Q: How does a small helical binder grip a site where greasy side chains lie among exposed backbone groups and polar residues? It has to cover the first without leaving the others short of hydrogen bonds. The target is the ribonuclease VapC, and the binder is a 69-residue minibinder.

Target sequence: MRSVLDASAILAFLQGEPGADAVESVLTDQAHCSAVNWSEVAQKVRSAGGDWPVADALLSSYGIQIEPATIADAEAAARSWRRGSGLSLADRFCLALGERLGATVWTADTAWSSVADVRQIR

Starting binder sequence: MEFNAKLYLMIGRKLISESDDPSFKAAAERLIDDMEAFFNSGSDDKGVRAEVKREGLDIVAELREALRQ

Computed backbone of the complex, before any changes:
Amino acid sequence: MRSVLDASAILAFLQGEPGADAVESVLTDQAHCSAVNWSEVAQKVRSAGGDWPVADALLSSYGIQIEPATIADAEAAARSWRRGSGLSLADRFCLALGERLGATVWTADTAWSSVADVRQIR
Amino acid sequence: MEFNAKLYLMIGRKLISESDDPSFKAAAERLIDDMEAFFNSGSDDKGVRAEVKREGLDIVAELREALRQ
Repeated sequence: MRSVLDASAILAFLQGEPGADAVESVLTDQAHCSAVNWSEVAQKVRSAGGDWPVADALLSSYGIQIEPATIADAEAAARSWRRGSGLSLADRFCLALGERLGATVWTADTAWSSVADVRQIR
Repeated sequence: MEFNAKLYLMIGRKLISESDDPSFKAAAERLIDDMEAFFNSGSDDKGVRAEVKREGLDIVAELREALRQ
């Protein structure tokens, strides 16, 4: 099963939050992440005082595949926009990657609870 | 500081478990000095307990031993 992790799932893993074990299982089984969400993870690790090179090395040791954002992803993200949904542009790039890969998207963000083919890590 | 201690322990344990992979040895070479400096500097930050510092430095020693091979 192909899987895509959003930024909240990856951050839960790095911080040892509830659901981290589920994320680790996904990471060992060919996980993907959009470059857009990777940027969010890096920004949040740095702003929390974390050492991003170390976090990058840890995540890379699981073989996570960072996927480029494509024009098709951008257009899918535009089509999925809904006023008041609470899903950011970065969230919609994550969903677009899931659609393109035919993958299950994993999140820690309960705002995604109504989105098809999305699983909660906790 | 607690966040970075956790990161170093996690990556260190992961690298030890895969220490015979050449790509992981290169990663260890890039991290070992930074890990050692981090865990040795604990007098400046009470967020890292003595047992965590000892564990981190033990991991550093094990990584150095693996690199000798």

A: The binder lays its first helix across the site, touching it with Phe3, Asn4, Lys6, Leu7, Tyr8, Met10, Ile11 and Lys14. All structures and binding effects here are computed predictions, so experiments might show something different.

Q: Call the best binder so far the working design, and compare each mutant with it. Would the binder mutation p.Ile11Tyr be expected to raise or lower binding?

A: Raise it, most likely, and by a lot. Ile11 rests against the target's Ala57 and Leu58; tyrosine keeps both and reaches Val54 too. Binder residues Leu7, Tyr8 and Met10 also gain contacts. The broad ring probably covers this nonpolar stretch of helix more fully. This mutant becomes the working design.

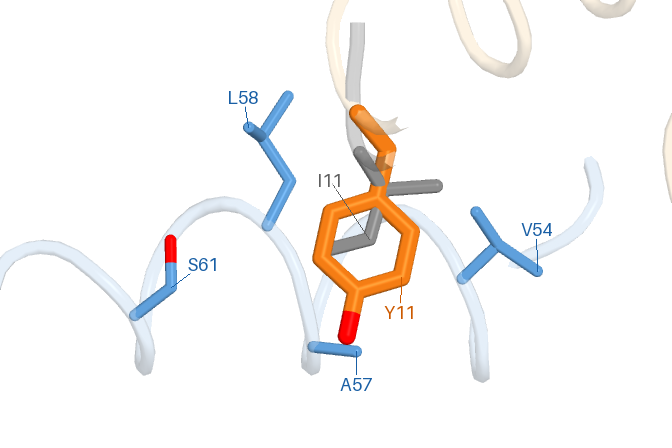
The p.Ile11Tyr site, with the old side chain gray, the new one orange, and target residues Val54, Ala57, Leu58 and Ser61 blue. These views use one predicted model apiece and draw its polar contacts as dashes; only those that persist from model to model count as bonds in the text.

Q: Is binding lower or higher after p.Tyr11Leu with p.Lys14Val?

A: Much lower, by prediction. The pair removes the ring and a lysine that lies against target Leu58, Ser61 and Tyr62 and hydrogen-bonds to the Ser61 backbone. Shorter side chains may not span this surface, but the mutant cannot be placed reliably, and neither mutation can be singled out.

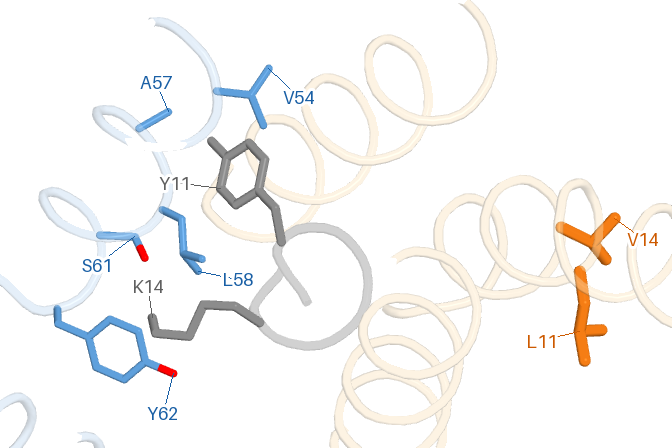
The p.Tyr11Leu and p.Lys14Val mutant laid onto the working design's pose, beside target Val54, Ala57, Leu58, Ser61 and Tyr62.

Q: Is the p.Leu7Val mutant worse at binding than the working design?

A: Yes, it is predicted to be worse. Leu7 touches target Asp51, Val54 and Ala55, whereas valine misses Asp51. The binder's Tyr11 and Lys14 also lose contacts. Valine is shorter and less suited to a helix, and either could loosen the fit.

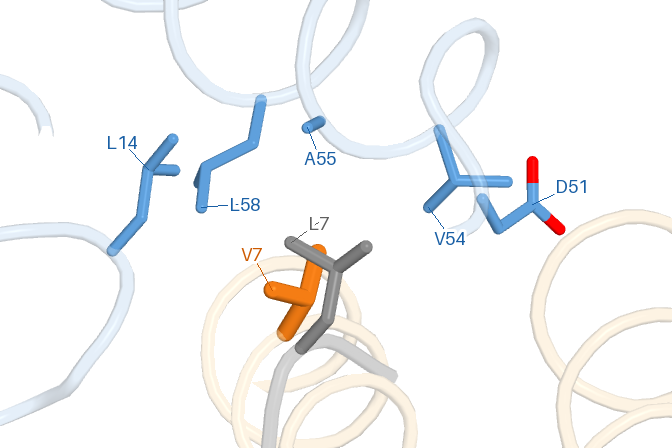
The p.Leu7Val site among target Leu14, Asp51, Val54, Ala55 and Leu58.

Q: Is p.Leu7Pro neutral as far as binding goes?

A: No, it is modelled as highly detrimental. No dependable bound arrangement emerges. Proline lacks both leucine's reach and the backbone amide hydrogen that a helix relies on, so it probably distorts the very helix that meets the target.

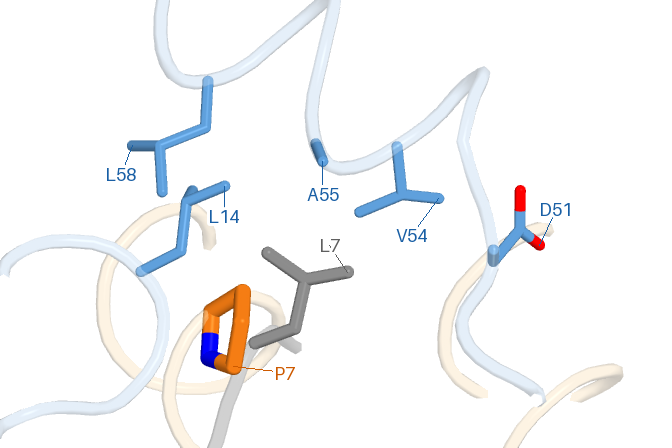
The p.Leu7Pro site with target Leu14, Asp51, Val54, Ala55 and Leu58.

Q: Would p.Met10Gln together with p.Tyr11Leu raise or lower binding?

A: Lower it, the predictions say. Met10 nestles against target Phe13, Leu14 and Leu58; glutamine instead hydrogen-bonds to the Phe13 backbone and touches Gly16. Leu11 only grazes target Val54 and Leu58, and the binder's Lys6 and Lys14 lose their bonds to the target backbone. The new polar contact apparently cannot repay the combined losses.

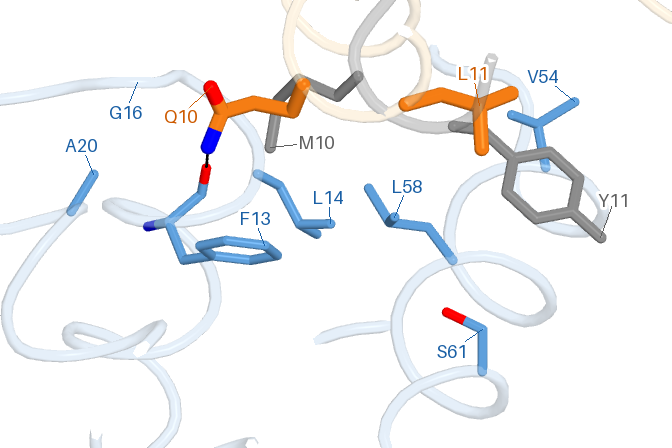
The p.Met10Gln and p.Tyr11Leu sites near target Phe13, Leu14, Gly16, Val54 and Leu58.

Q: Is binding lower or higher with p.Met10Ser and p.Lys53Asp?

A: Predicted binding is lower. Of methionine's three target partners, little serine just brushes Leu58. In the binder's third helix, Lys53 has a faint contact with target Asp51, and aspartate keeps none reliably. Lost nonpolar cover is a plausible cause, though repulsion between the aspartates could contribute.

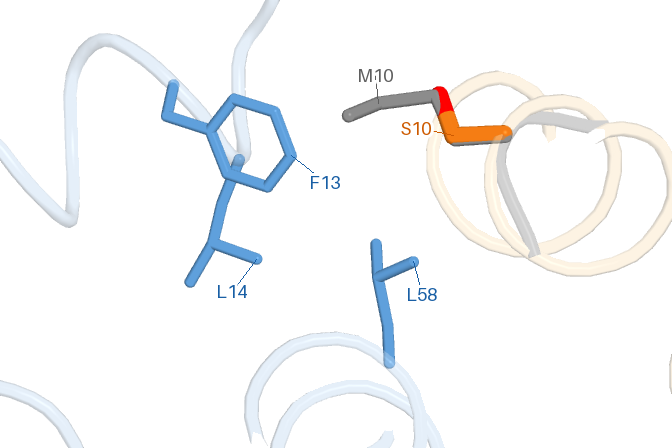
The p.Met10Ser site beside target Phe13, Leu14 and Leu58.

Q: Does the p.Tyr8Phe mutant bind worse than the working design?

A: Yes, its computed binding is worse. Tyr8 leans on target Asp51 and Val54 and hydrogen-bonds to Asp51. Phenylalanine, lacking the hydroxyl, loses that bond and only skims Val54, while the binder's Leu7 trades target Asp51 and Val54 for Leu14. The hydroxyl may help seat the ring in this design.

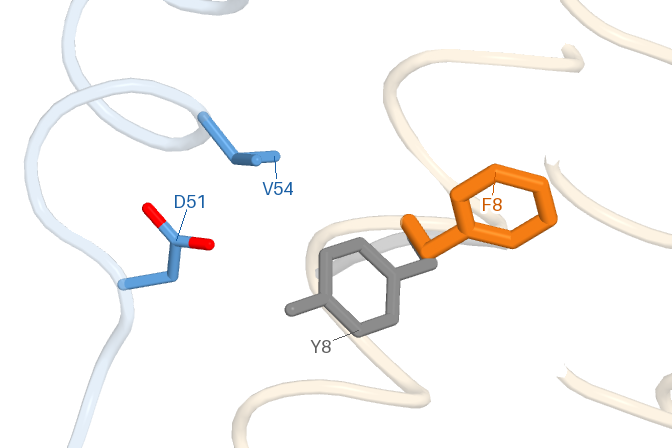
The p.Tyr8Phe site next to target Asp51 and Val54.

Q: Is the combination of p.Leu7Phe and p.Glu18Leu neutral?

A: No, it is predicted to be very damaging, leaving no trustworthy placement on the target. Phenylalanine may be too bulky for leucine's spot against target Asp51, Val54 and Ala55. Glu18, in a binder loop, has only a glancing contact with target Ser61, but this pair alone cannot apportion the blame.

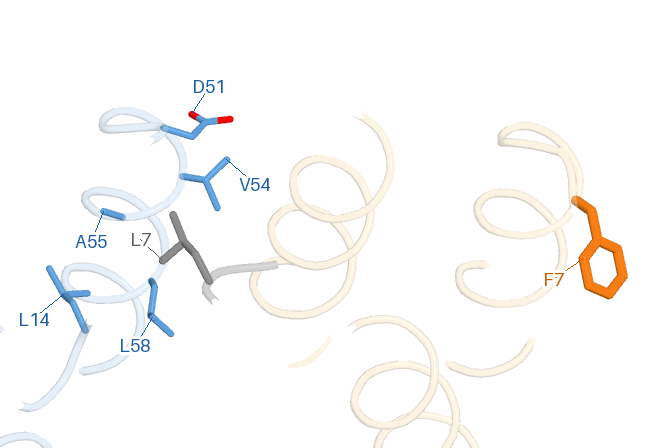
The p.Leu7Phe site, with the mutant laid onto the working design's pose, among target Leu14, Asp51, Val54, Ala55 and Leu58.

Q: Should p.Tyr11Val raise or lower binding?

A: It is expected to lower it. Valine keeps target Leu58 but falls short of Val54 and Ala57, and the binder's Tyr8 no longer rests against target Asp51. Being hydrophobic seems insufficient at position 11 without the ring's reach.

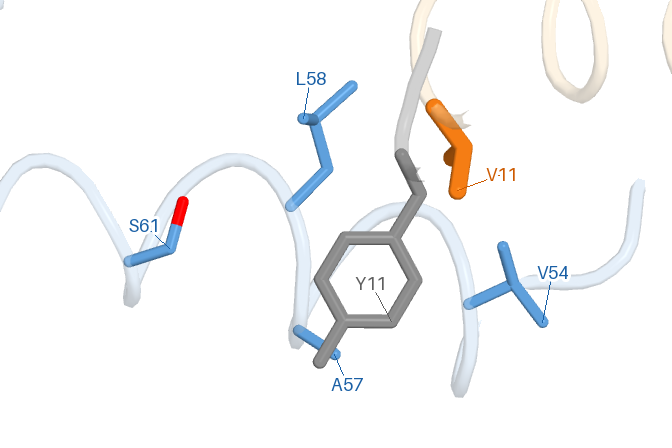
The p.Tyr11Val site facing target Val54, Ala57, Leu58 and Ser61.

Q: Is binding lower or higher after p.Tyr8Thr plus p.Leu57Ile?

A: Lower, as modelled. Threonine gives up tyrosine's hydrogen bond and packing with target Asp51 and hardly reaches Val54. The binder's Leu57, in its third helix, brushes those same residues, while isoleucine makes no lasting contact. Losing the ring is a likely cause, but the two effects are not separated.

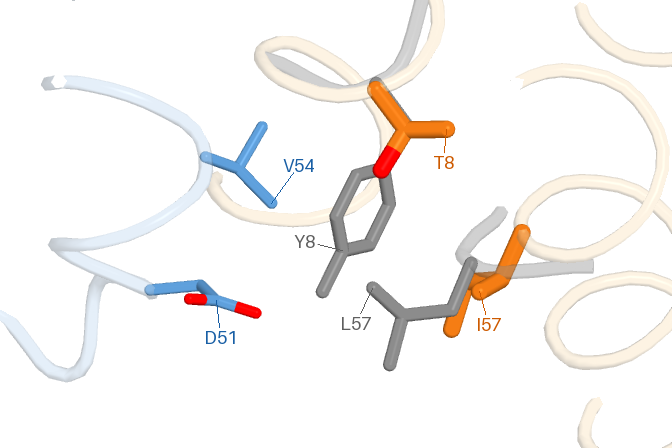
The p.Tyr8Thr and p.Leu57Ile sites with target Asp51 and Val54.

Q: Is the p.Met10Tyr mutant a worse binder than the working design?

A: Yes, far worse in the predictions, with no convincing bound structure. Flexible methionine can bend between target Phe13, Leu14 and Leu58, where a rigid ring with a polar tip probably does not fit.

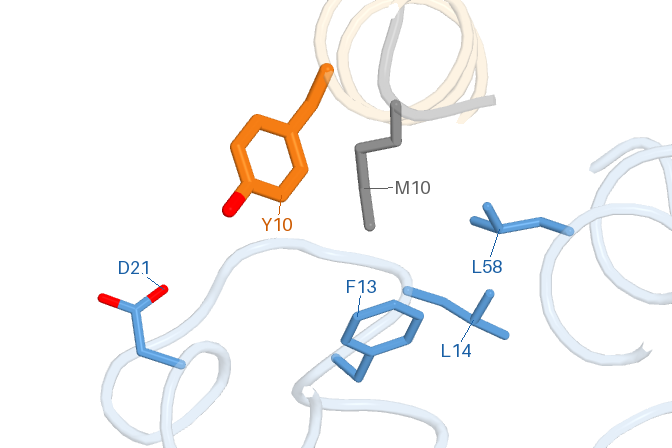
The p.Met10Tyr site near target Phe13, Leu14, Asp21 and Leu58.

Q: Is p.Leu7Phe neutral on its own?

A: No, predicted binding falls steeply, and again the binder cannot be positioned with confidence. This mutation therefore does the damage without any change at Glu18. With valine and proline also unfavorable, the space by target Val54 and Ala55 appears to suit leucine's particular size and shape.

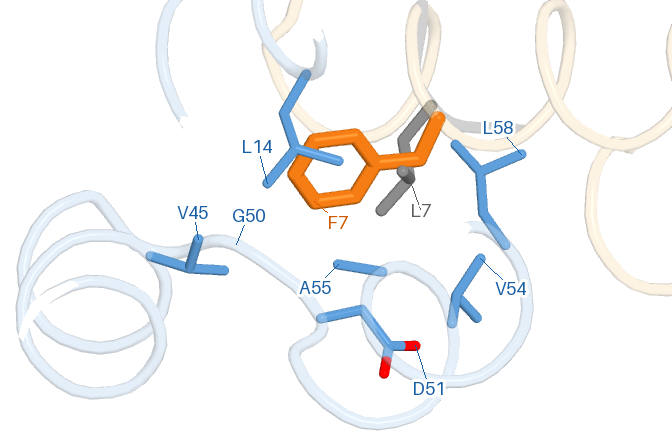
The p.Leu7Phe site amid target Leu14, Val45, Gly50, Asp51, Val54, Ala55 and Leu58.

Q: Would p.Lys6Arg with p.Arg54Gln be expected to raise or lower binding?

A: Raise it, most likely. Lys6 hydrogen-bonds to the backbone of target Gln15; arginine bonds to the Leu14 backbone and lies along Gln15. The binder's Phe3 gains target Ala48, its Leu7 shifts from target Asp51 and Val54 to Leu14, and its Tyr8 loses the Asp51 hydrogen bond, which is evidently dispensable here. Arginine's broad, hydrogen-donating tip may suit this exposed backbone. Binder position 54, in the third helix, has no stable target contact either way, yet could share the credit. Both mutations join the working design.

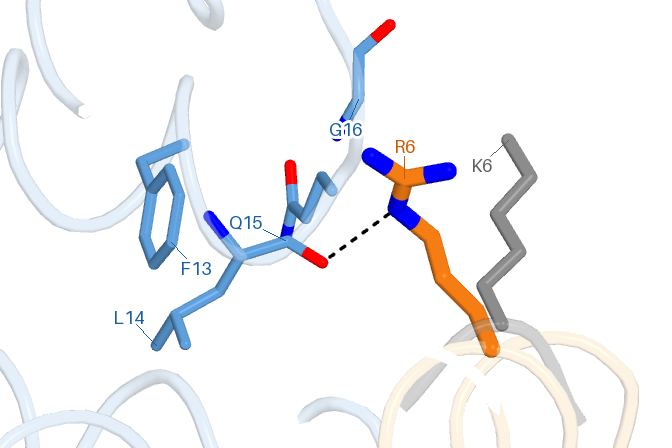
The p.Lys6Arg site beside target Phe13, Leu14, Gln15 and Gly16.

Q: Is binding lower or higher after p.Met10Arg?

A: Lower, by prediction. Arginine keeps methionine's contacts with target Phe13 and Leu58 and adds a bond to the Phe13 backbone. However, the binder's Arg6 and Leu7 lose their links to target Leu14, and its Phe3 leaves target Ala48, although some earlier contacts return. A charge on this nonpolar patch may cost more than a hydrogen bond repays.

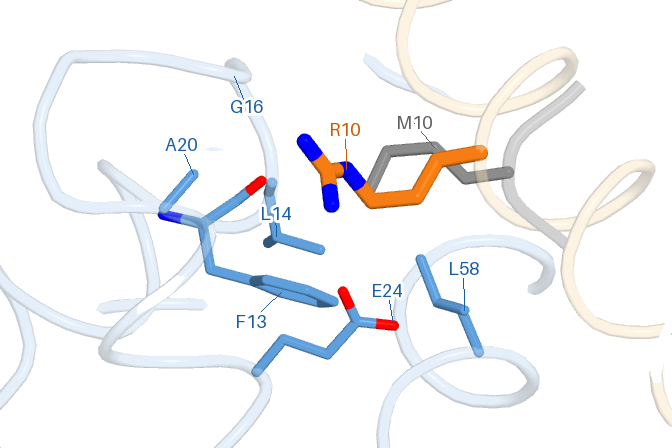
The p.Met10Arg site with target Phe13, Leu14, Gly16, Ala20, Glu24 and Leu58.

Q: Is the p.Ser19Gln mutant worse at binding than the working design?

A: No, it is predicted to be better. Position 19 lies in a binder loop after the first helix, and neither serine nor glutamine touches the target consistently, so the contacts do not explain the gain. The working design takes on this mutation.

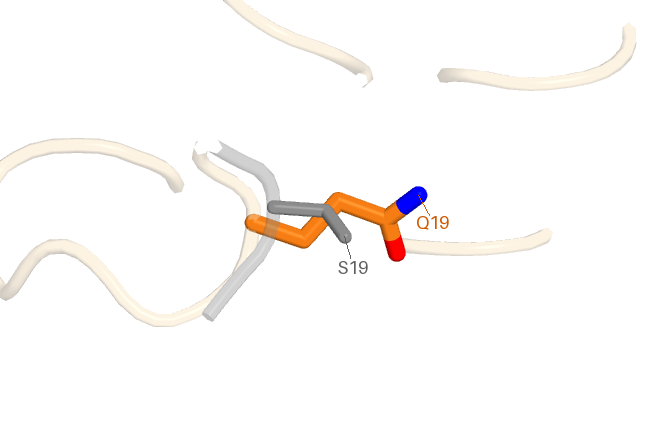
The p.Ser19Gln site, with no target residue close enough to be drawn.

Q: Is p.Tyr8Gln a neutral change?

A: No, it is computed to be detrimental. Tyr8 now sits against target Val54 alone, and glutamine scarcely meets it. A flexible polar chain is presumably a poorer cover for valine than a flat ring.

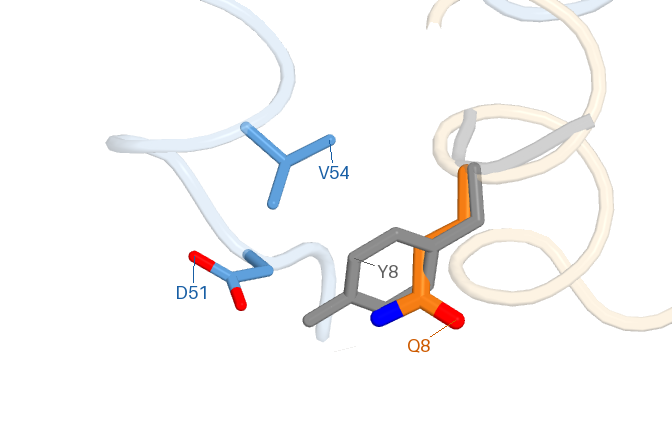
The p.Tyr8Gln site near target Asp51 and Val54.

Q: Would p.Tyr8Val raise or lower binding?

A: It is expected to lower it sharply. Valine only grazes target Val54, where tyrosine makes full contact, and the binder's Lys14 loses a hydrogen bond to target Ser61. A short, branched residue may unsettle how the helix sits, although these contact changes only partly explain so large a drop.

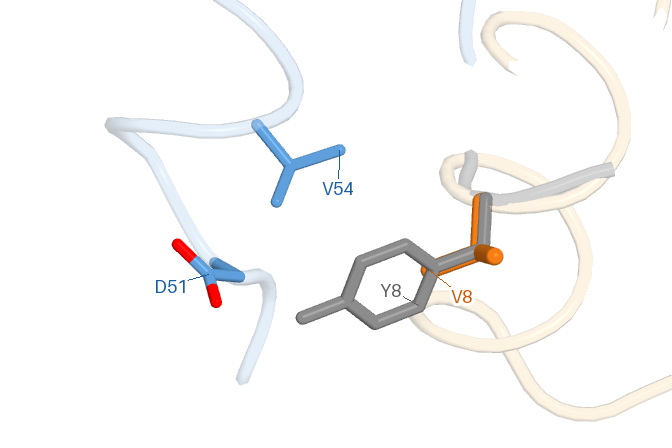
The p.Tyr8Val site beside target Asp51 and Val54.

Q: Which design comes out best overall?

A: The one carrying p.Lys6Arg, p.Ile11Tyr, p.Ser19Gln and p.Arg54Gln. It is predicted to bind far better than the starting binder, and its interface is modelled with confidence.

Final binder sequence: MEFNARLYLMYGRKLISEQDDPSFKAAAERLIDDMEAFFNSGSDDKGVRAEVKQEGLDIVAELREALRQ

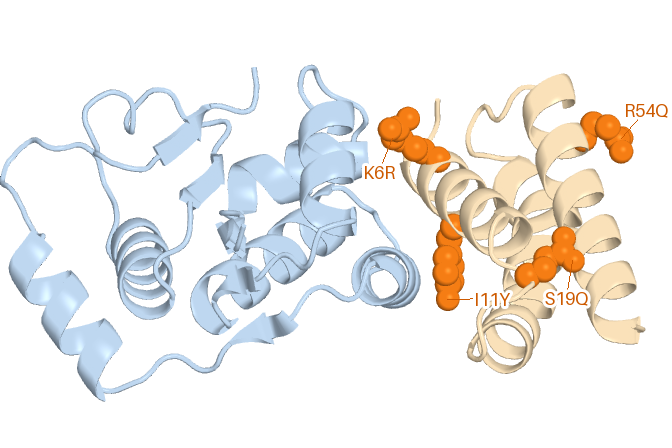
The whole final complex, with the target pale blue, the binder pale orange, and side chains that differ from the start as orange spheres.

Q: So what does this target want from a binder?

A: The predictions favor one helical face with a close-fitting nonpolar middle and hydrogen bonds at either end. In the middle, they prefer leucine at 7 against target Leu14 and Ala55, and flexible methionine at 10 against target Phe13 and Leu58. Tyrosine is favored at 8, over target Val54, and at 11, over target Ala57, Leu58 and Ser61.

At one end, Phe3 covers a patch including target Leu14, Val45 and Ala48, while Asn4 bonds to the backbone of target Gly49 and Asp51; neither is varied here. Arg6, favored in company with Gln54, bonds to the target's Leu14 backbone. At the other end, Lys14 bonds to target Ser61 and rests on Tyr62. Binder Gln19 is favored for no visible reason.

The predictions argue against proline or valine at 7, aromatic rings at 7 or 10, polar or charged residues at 10, and anything smaller than tyrosine at 8 or 11.